Client: The target is a DUF3168 domain-containing protein from Eubacteriales, possibly just one domain of it. The site is a patch of strands and neighbouring loops.

Target sequence: MIQASELKKEIVKLLKSKFVYQVYGKEVTEGYKKPSFFVDLRLTSQRDETINIVSKSFHCQIVYFQKKINEADMLHTVETITELLTVRHPRGQKKKLLLRIGERYLPVSNLEQGFTGKNNNIMTMDFDVEFYDFSSEKENVELMRSVSVNERLEE

Starting minibinder, 94 residues: SSKKILKEIKKLLKEILSLLKSPDVKEDKNIRKIAKFLKKVKKKLKKIKKDLESGKELDSDVLYNFYVSADTHSVLVREFINQVARKRKRDANN

The predicted pose of the binder on its target:
């Protein structure tokens, strides 16, 4: 089961893999450093699919607070973040967006960028993450998995 | 590589087929529902397998569909086995 805090932590970790900037988890009105990132993650829907299995949808917003106006840096930052969200070995005409969290692979969709701010270049990148997950964490019965799956394959 | 992906797909398909043969599928509504989702994943994996065996390039679409299908498989298989174990425990207590 993937918790919102774990998903947010992994997104922050991805940003820190390519950038040395401070990453804030909560929006601040003053006192944040520049350049920096802010990451907001919100559960937008959870739908029951069957017993103990749900589909979860999250919306993520990454905000980049640029210190000094620089279009080349903005374009580079957008491209770098987009590549962090891209399938590892792609040569296709369409790029597919995927987020790896431990052993899980979560589809990413609706990636959009925006710009705002009067005296600061502020860039936003918004995207959705939607996946199947457990509605509650319960211990698995490891014996039954071993018997059901491997017993017939080994014979 | 295409070879590694094909090997993994074959493994995932064997696991699904083994679970779908369980008599518990016919005996429990919740296990039947999970089995319906497993059949959908089976169909997606078979399509990827057929495409790769016919020489389709391992592009970003194929790789994406594989990772998403394998991820869904991991959730469904874990819960299928859990529900079978719970059902059999209930049956043993009756």
């Amino acid at each position: 089961m993937i918790q919102a805090s774990e998903l947010k932590k992994e997104i922050v970790k991805l940003l820190k893999s390519k950038f040395v900037y401070q990453v804030y988890g909560k929006e601040v009105t003053e006192g944040y450093k520049k350049p920096s990132f802010f990451v907001d993650l919100r559960l937008t829907s959870q739908r029951d699919e069957t017993i103990n299995i749900v589909s979860k949808s999250f919306h993520c917003q990454i905000v980049y607070f640029q210190k000094k106006i620089n279009e080349a840096d903005m374009l580079h930052t957008v491209e770098t973040i987009t590549e962090l969200l891209t399938v590892r070995h792609p040569r296709g005409q369409k790029k597919k967006l995927l987020l790896r969290i431990g052993e899980r692979y979560l589809p990413v969709s609706n990636l959009e960028q925006g710009f705002t701010g009067k005296n600061n270049n502020i860039m936003t990148m918004d995207f959705d993450v939607e996946f199947y997950d457990f509605s509650s964490e319960k211990e698995n019965v490891e014996l039954m998995r071993s018997v059901s799956v491997n017993e017939r394959l080994e014979e | 590589s295409s070879k590694k992906i094909l090997k993994e797909i074959k493994k995932l398909l064997k696991e699904i087929l083994s679970l779908l043969k369980s008599p518990d599928v016919k005996e429990d509504k919740n296990i039947r529902k999970i089995a319906k989702f497993l059949k959908k994943v089976k169909k997606k994996l078979k399509k990827i397998k057929k495409d790769l065996e016919s020489g389709k390039e391992l592009d970003s679409d194929v790789l994406y569909n594989f990772y998403v299908s394998a991820d869904t498989h991991s959730v469904l298989v874990r819960e299928f086995i859990n529900q079978v174990a719970r059902k059999r425990k209930r049956d043993a207590n009756n």

Consultant: The binder lays helix 4 across that patch, with some support from helix 3. All structures and binding outcomes here are computed, not measured.

Client: The first step is L63V/E79L, both in helix 4. Binder Leu63 rests on target Val87, while Glu79 hydrogen-bonds to target Asn52 and touches Ile53. Keep or toss, binding-wise?

Consultant: Toss; predicted binding worsens sharply. No reliable pose emerges, so there are no new contacts to read. Leucine cannot make the glutamate's hydrogen bond, which may matter, but neither change is tested alone.

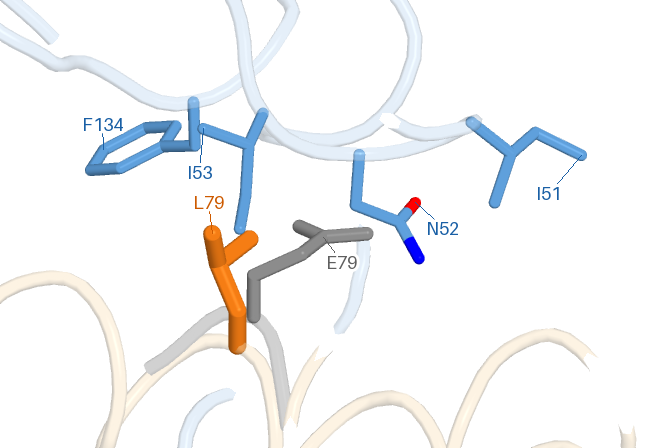
E79L near target Ile51, Asn52, Ile53 and Phe134, with the old side chain gray, the new one orange and target residues blue. The close-ups each come from a single predicted structure, whose polar contacts are dashed; the description keeps to bonds found in a majority of the models.

Client: F37Y/V77P: binder Phe37, in helix 3, lies against target Glu49 and Thr50, while Val77, in helix 4, has no steady contact. Does this lose or gain affinity relative to the running best?

Consultant: It loses predicted affinity, although Tyr37 adds hydrogen bonds to target Glu49 and reaches Tyr132. Proline tends to disrupt helices, which could outweigh those gains.

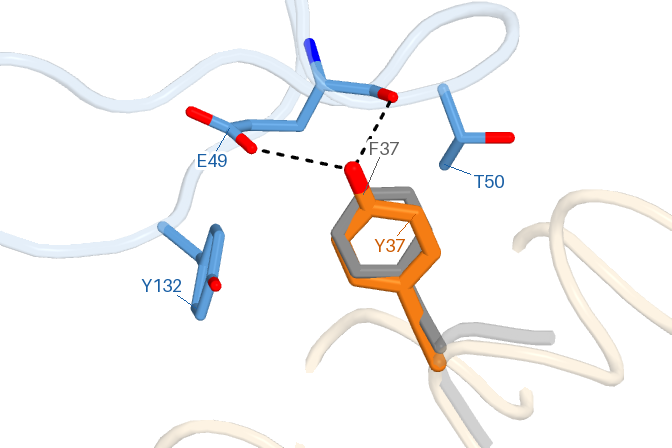
F37Y beside target Glu49, Thr50 and Tyr132.

Client: L63N/Q83N replaces the leucine on target Val87 and the helix 4 glutamine on target Ile51. Is binding worse or better?

Consultant: Much worse in the prediction, with no dependable pose. Short, polar asparagine may cover those nonpolar residues poorly, but the two effects cannot be separated.

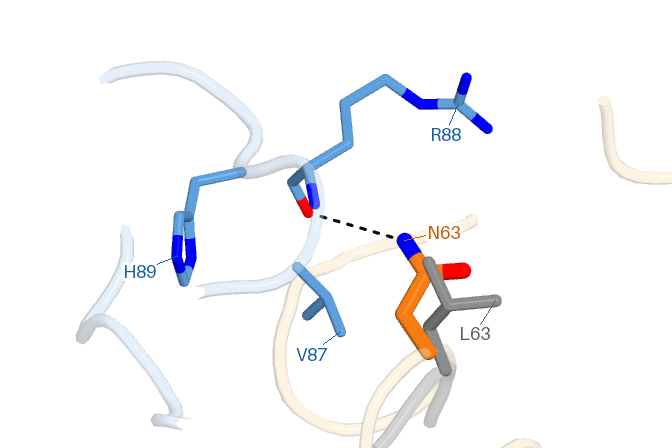
L63N near target Val87, Arg88 and His89.

Client: E79K/Q83S alters the binder pair facing target Ile51, Asn52 and Ile53. Keep or toss?

Consultant: Toss; expected binding falls steeply, and the binder cannot be placed with confidence. Lysine reverses the charge and cannot accept a hydrogen bond, while serine may be too short to reach target Ile51.

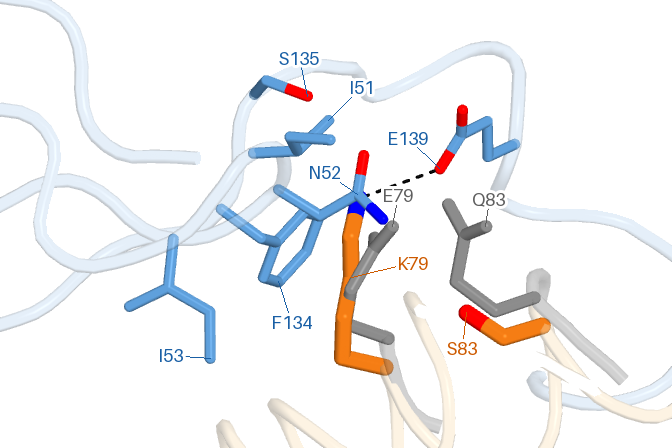
E79K/Q83S with target Ile51, Asn52, Ile53 and Phe134.

Client: In E57I/Y64I, binder loop residue Glu57 only grazes target Arg91, whereas Tyr64 in helix 4 sits among target Val87, Lys96, Leu98 and Pro107. Is affinity lost or gained?

Consultant: Lost, by prediction. The pose shifts, and Ile64 retains only target Lys96 and Leu98. A broad aromatic ring probably spans this patch better than a short, branched chain.

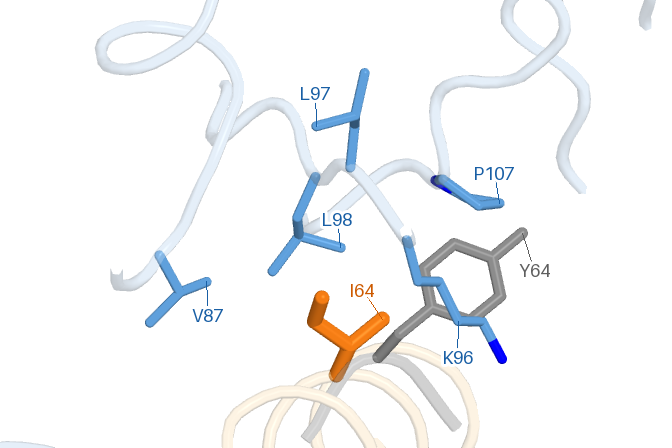
Y64I among target Val87, Lys96, Leu98 and Pro107.

Client: L58A/E79Y changes a binder loop leucine that brushes target His89, plus the glutamate bonded to target Asn52. Worse or better?

Consultant: Far worse, as modelled, with no trustworthy pose. Tyrosine may be too bulky for the glutamate's place, though the loop change could contribute.

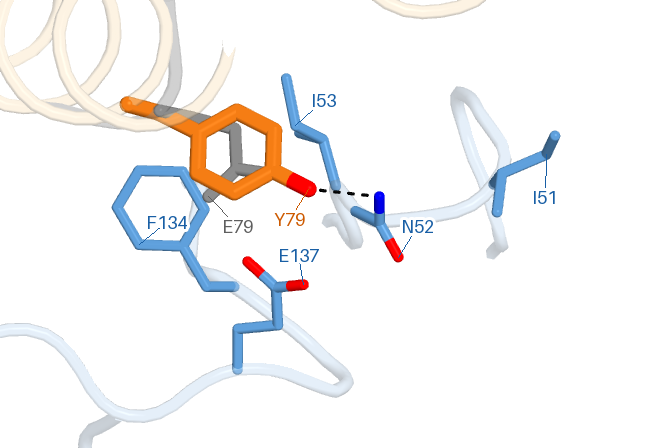
E79Y near target Asn52, Ile53 and Phe134.

Client: R78W/A85E is in helix 4. Arg78 touches target Phe134 and Asn140 and forms a salt bridge with Glu137; Ala85 skims target Val141 and Met144. Keep or toss?

Consultant: Toss; predicted binding worsens. In a shifted pose, Trp78 holds only target Phe134, and Glu85 finds no steady partner. Removing a positive charge and adding a negative one may suit this acidic stretch poorly.

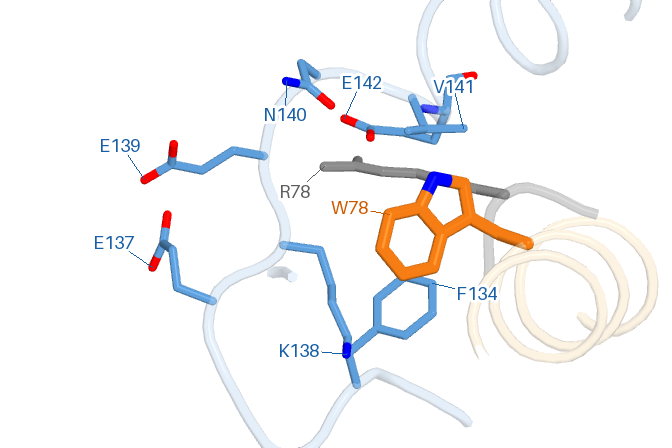
R78W with target Phe134, Glu137 and Asn140.

Client: L63K/D71G replaces the leucine on target Val87 and binder Asp71, midway along helix 4, which pairs with target Arg104 and hydrogen-bonds to the Tyr105 backbone. Does it lose or gain affinity?

Consultant: It loses a great deal of computed affinity, leaving no credible pose. Glycine removes the carboxylate behind both polar links and tends to loosen helices, a plausible cause, though the lysine may share the blame.

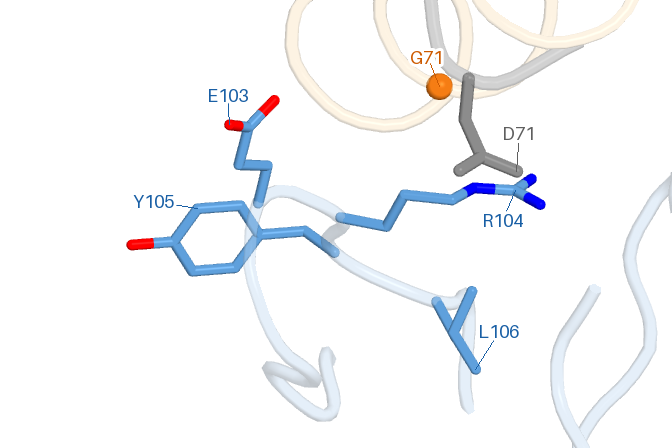
D71G beside target Arg104 and Tyr105.

Client: T72R/L76F is also in helix 4. Thr72 touches target Tyr132, and Leu76 hardly reaches target Ile53. Is binding worse or better?

Consultant: Far better in the prediction, and this replaces the starting design as the running best. Arg72 stays on target Tyr132, while Phe76 lies against both Ile53 and Tyr132. Binder Ile34, Phe37 and Asp59 pick up target Thr50, Tyr132 and Gln93, respectively. The larger ring plausibly fills a hydrophobic gap, but the credit belongs to the pair.

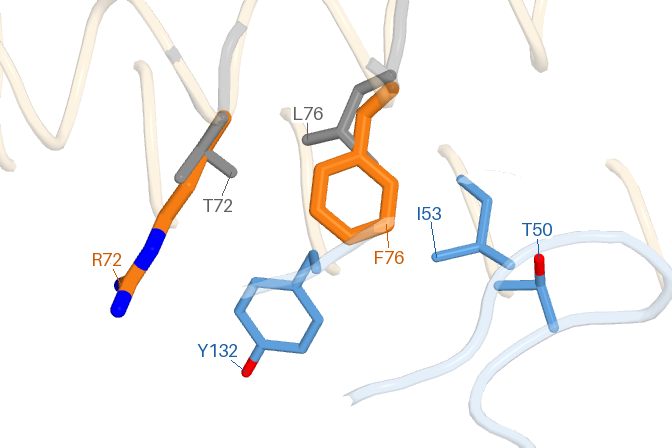
T72R/L76F with target Thr50, Ile53 and Tyr132.

Client: On that design, D61W/F76V replaces the helix 4 aspartate salt-bridged to target Lys96 and the new ring on target Ile53 and Tyr132. Keep or toss?

Consultant: Toss; modelled binding worsens greatly. Trp61 touches target Lys96 without the charge pairing, and Val76 reaches only target Ile53. Binder Ile34 also slips from target Thr50 to Ile51. This fits a useful role for the ring at 76, without isolating it.

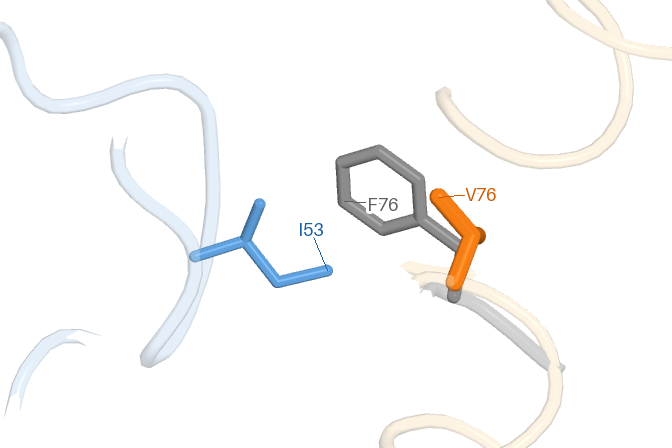
F76V beside target Ile53, with the old binder laid onto the new pose.

Client: With Y64R/R72E, binder Tyr64 currently covers target Lys96, Leu98 and Pro107, and Arg72 meets target Tyr132. Is affinity lost or gained against the running best?

Consultant: Predicted affinity is lost. Arg64 hydrogen-bonds to the backbone of target Leu97 but gives up Leu98, and binder Asp59 leaves target Gln93. Glu72 still touches target Tyr132. The new bond may not repay the lost aromatic packing.

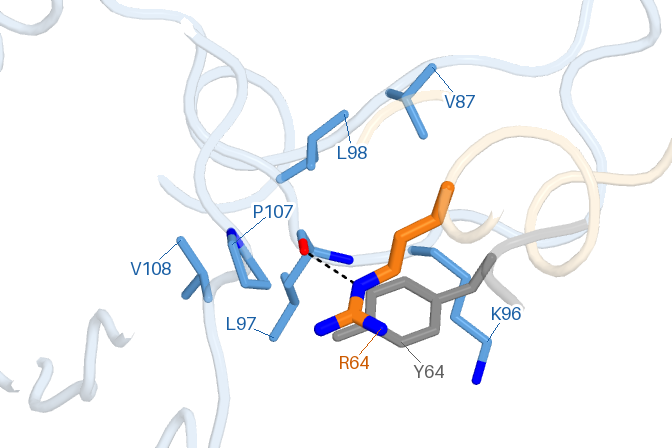
Y64R among target Lys96, Leu97, Leu98 and Pro107.

Client: F37K/E79Q changes the binder ring on target Glu49, Thr50 and Tyr132, and the glutamate on target Asn52 and Ile53. Worse or better?

Consultant: Worse, as computed. Lys37 forms a salt bridge with target Glu49 but leaves Thr50 and Tyr132. Gln79 keeps its packing, with its hydrogen bond moving from target Asn52 to the Ile51 backbone. Either the missing ring or the altered bond could be responsible.

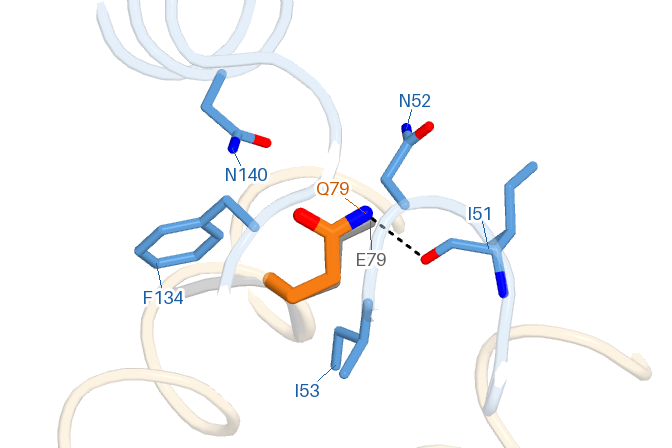
E79Q near target Ile51, Asn52 and Ile53, with the old binder laid onto the new pose.

Client: E79S/R86L replaces the glutamate bonded to target Asn52 and a helix 4 arginine close to the like-charged target Lys138. Keep or toss?

Consultant: Toss; predicted binding is much poorer, with no reliable pose. Any relief from repulsion seems insufficient, perhaps because serine lacks the glutamate's reach.

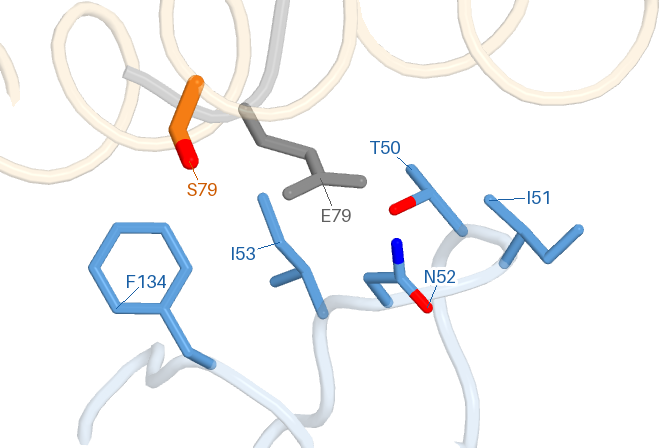
E79S near target Thr50, Asn52 and Ile53, with the variant laid onto the earlier design's pose.

Client: In E57I/D71E, binder Glu57 has no steady partner, while Asp71 holds target Arg104 and Tyr105. Does affinity fall or rise?

Consultant: It is predicted to fall heavily, and the binder's placement becomes uncertain. An earlier variant with E57I still had a pose, so suspicion rests on D71E. Since the charge is preserved, side-chain length may be what matters.

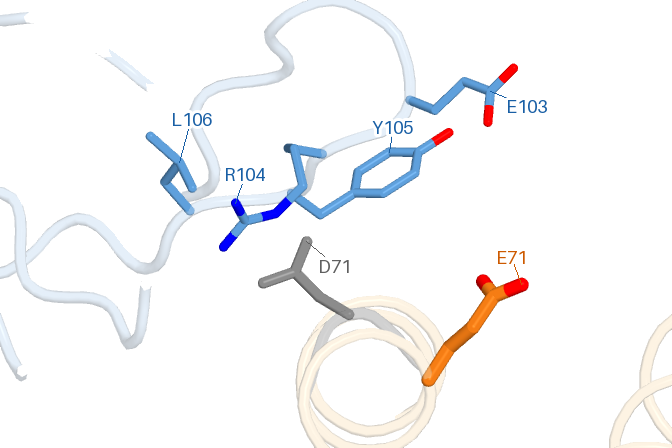
D71E beside target Arg104 and Tyr105, with the variant laid onto the earlier design's pose.

Client: V68M/R72E changes the helix 4 valine on target Pro107 and the arginine on target Tyr132. Is binding worse or better?

Consultant: Worse, by prediction. Yet Met68 adds target Leu98, Tyr105 and Leu106, and Glu72 retains target Tyr132, so the contacts don't explain it. Both steps containing R72E fare worse, hinting that a negative charge is unwelcome there.

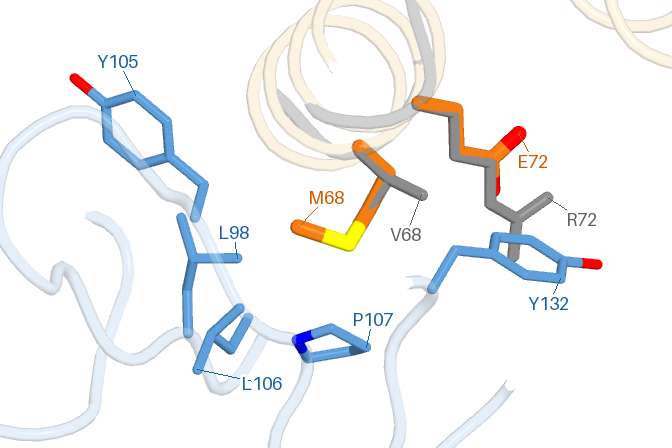
V68M/R72E with target Leu98, Tyr105, Pro107 and Tyr132, the old binder laid onto the new pose.

Client: I34L/L63D: binder Ile34 in helix 3 touches target Thr50, and Leu63 touches target Val87. Keep or toss?

Consultant: Either; predicted binding is about the same, so the running best stays. The pose shifts, Leu34 keeps target Thr50, and Asp63 just brushes target His89 and Pro90. Leucine at 63 thus seems dispensable here, suggesting that the earlier losses involving it may owe more to the accompanying changes.

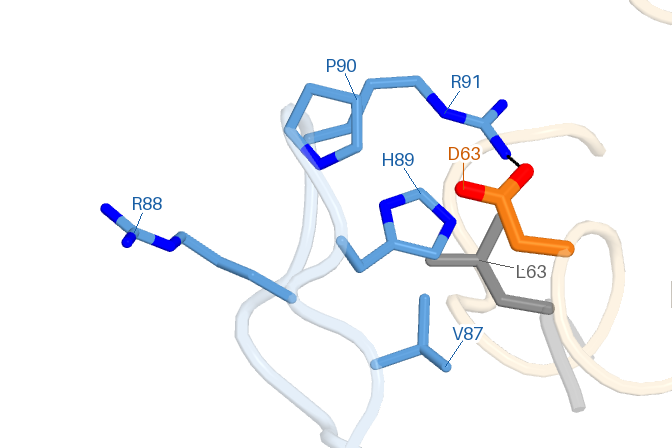
L63D near target Val87, His89 and Pro90.

Client: In D61E/N82I, binder Asp61 forms the salt bridge with target Lys96, and Asn82, late in helix 4, has no steady contact. Does this lose or gain affinity?

Consultant: It gains predicted affinity and becomes the running best. Ile82 nestles against target Phe134, Leu143 and Met144, while Glu61 only grazes target Lys94 and Lys96. Binder Ser60 adds hydrogen bonds to the target backbone at Val87 and Lys96, and Glu79 bonds to target Thr50, though Val75 leaves target Phe134. The new hydrophobic cluster is a likely contributor, but neither change is isolated.

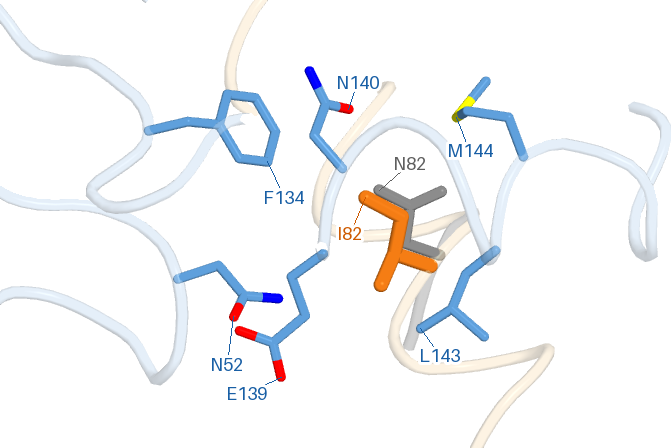
N82I with target Phe134, Leu143 and Met144, the old binder laid onto the new pose.

Client: R72I/Q83L replaces the binder's arginine on target Tyr132 and its glutamine on target Ile51. Worse or better?

Consultant: Neither; expected binding is roughly unchanged, and the changes are not carried forward. Both new residues keep those partners. Binder Arg86 gains a salt bridge with target Glu142, while Glu79 loses its hydrogen bond to target Asn52. Gains and losses may cancel, and neither that bond nor a positive charge at 72 looks indispensable.

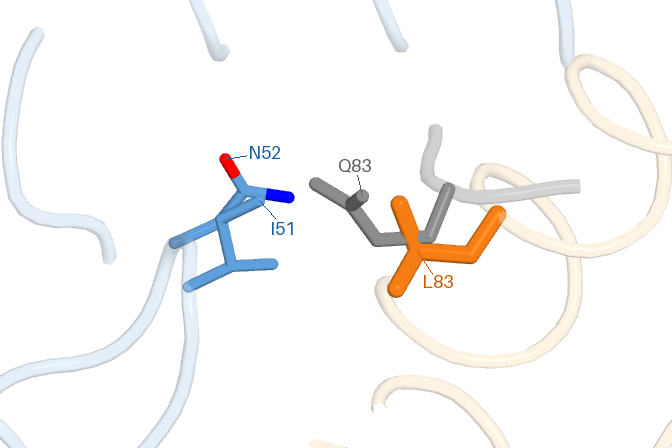
Q83L beside target Ile51 and Asn52.

Client: Which design is best overall?

Consultant: The one carrying D61E/T72R/L76F/N82I. It is predicted to bind far better than the start, with a confidently modelled interface.

Final sequence: SSKKILKEIKKLLKEILSLLKSPDVKEDKNIRKIAKFLKKVKKKLKKIKKDLESGKELDSEVLYNFYVSADRHSVFVREFIIQVARKRKRDANN

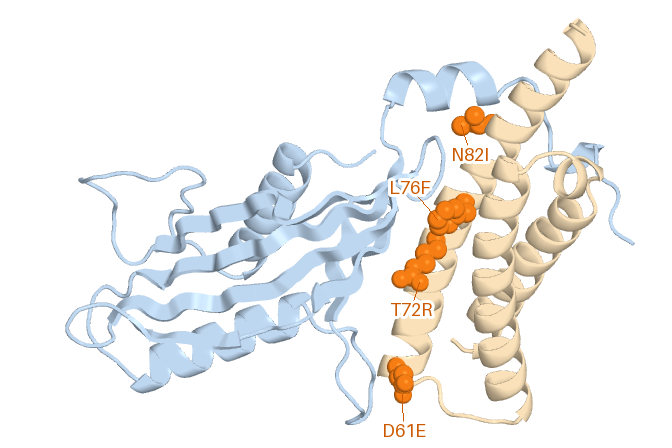
The final complex, with the target pale blue, the binder pale orange and side chains that differ from the start as orange spheres.

Client: What does this target want from a binder?

Consultant: The predictions favor a helix that combines hydrophobic packing with well-placed acids, though paired changes make each position's role an inference. They favor aspartate at binder position 71, against target Arg104 and Tyr105, and glutamate at 79, by target Thr50 and Asn52. Every variant replacing either fares worse, and only the one with glutamine at 79 keeps a pose.

Aromatic rings are favored at binder 37 and 76, around target Tyr132, and at 64, over target Leu98 and Pro107. Isoleucine at 82 suits target Phe134, Leu143 and Met144, with binder Arg78 retained alongside, and binder Ser60 ties the helix's other end to the target backbone. Binder positions 63, 72 and 83 allow some variety.

The predictions argue against shrinking those rings or swapping them for charges, putting glutamate at 72, and placing proline within helix 4. Extra contacts alone do not ensure better predicted binding.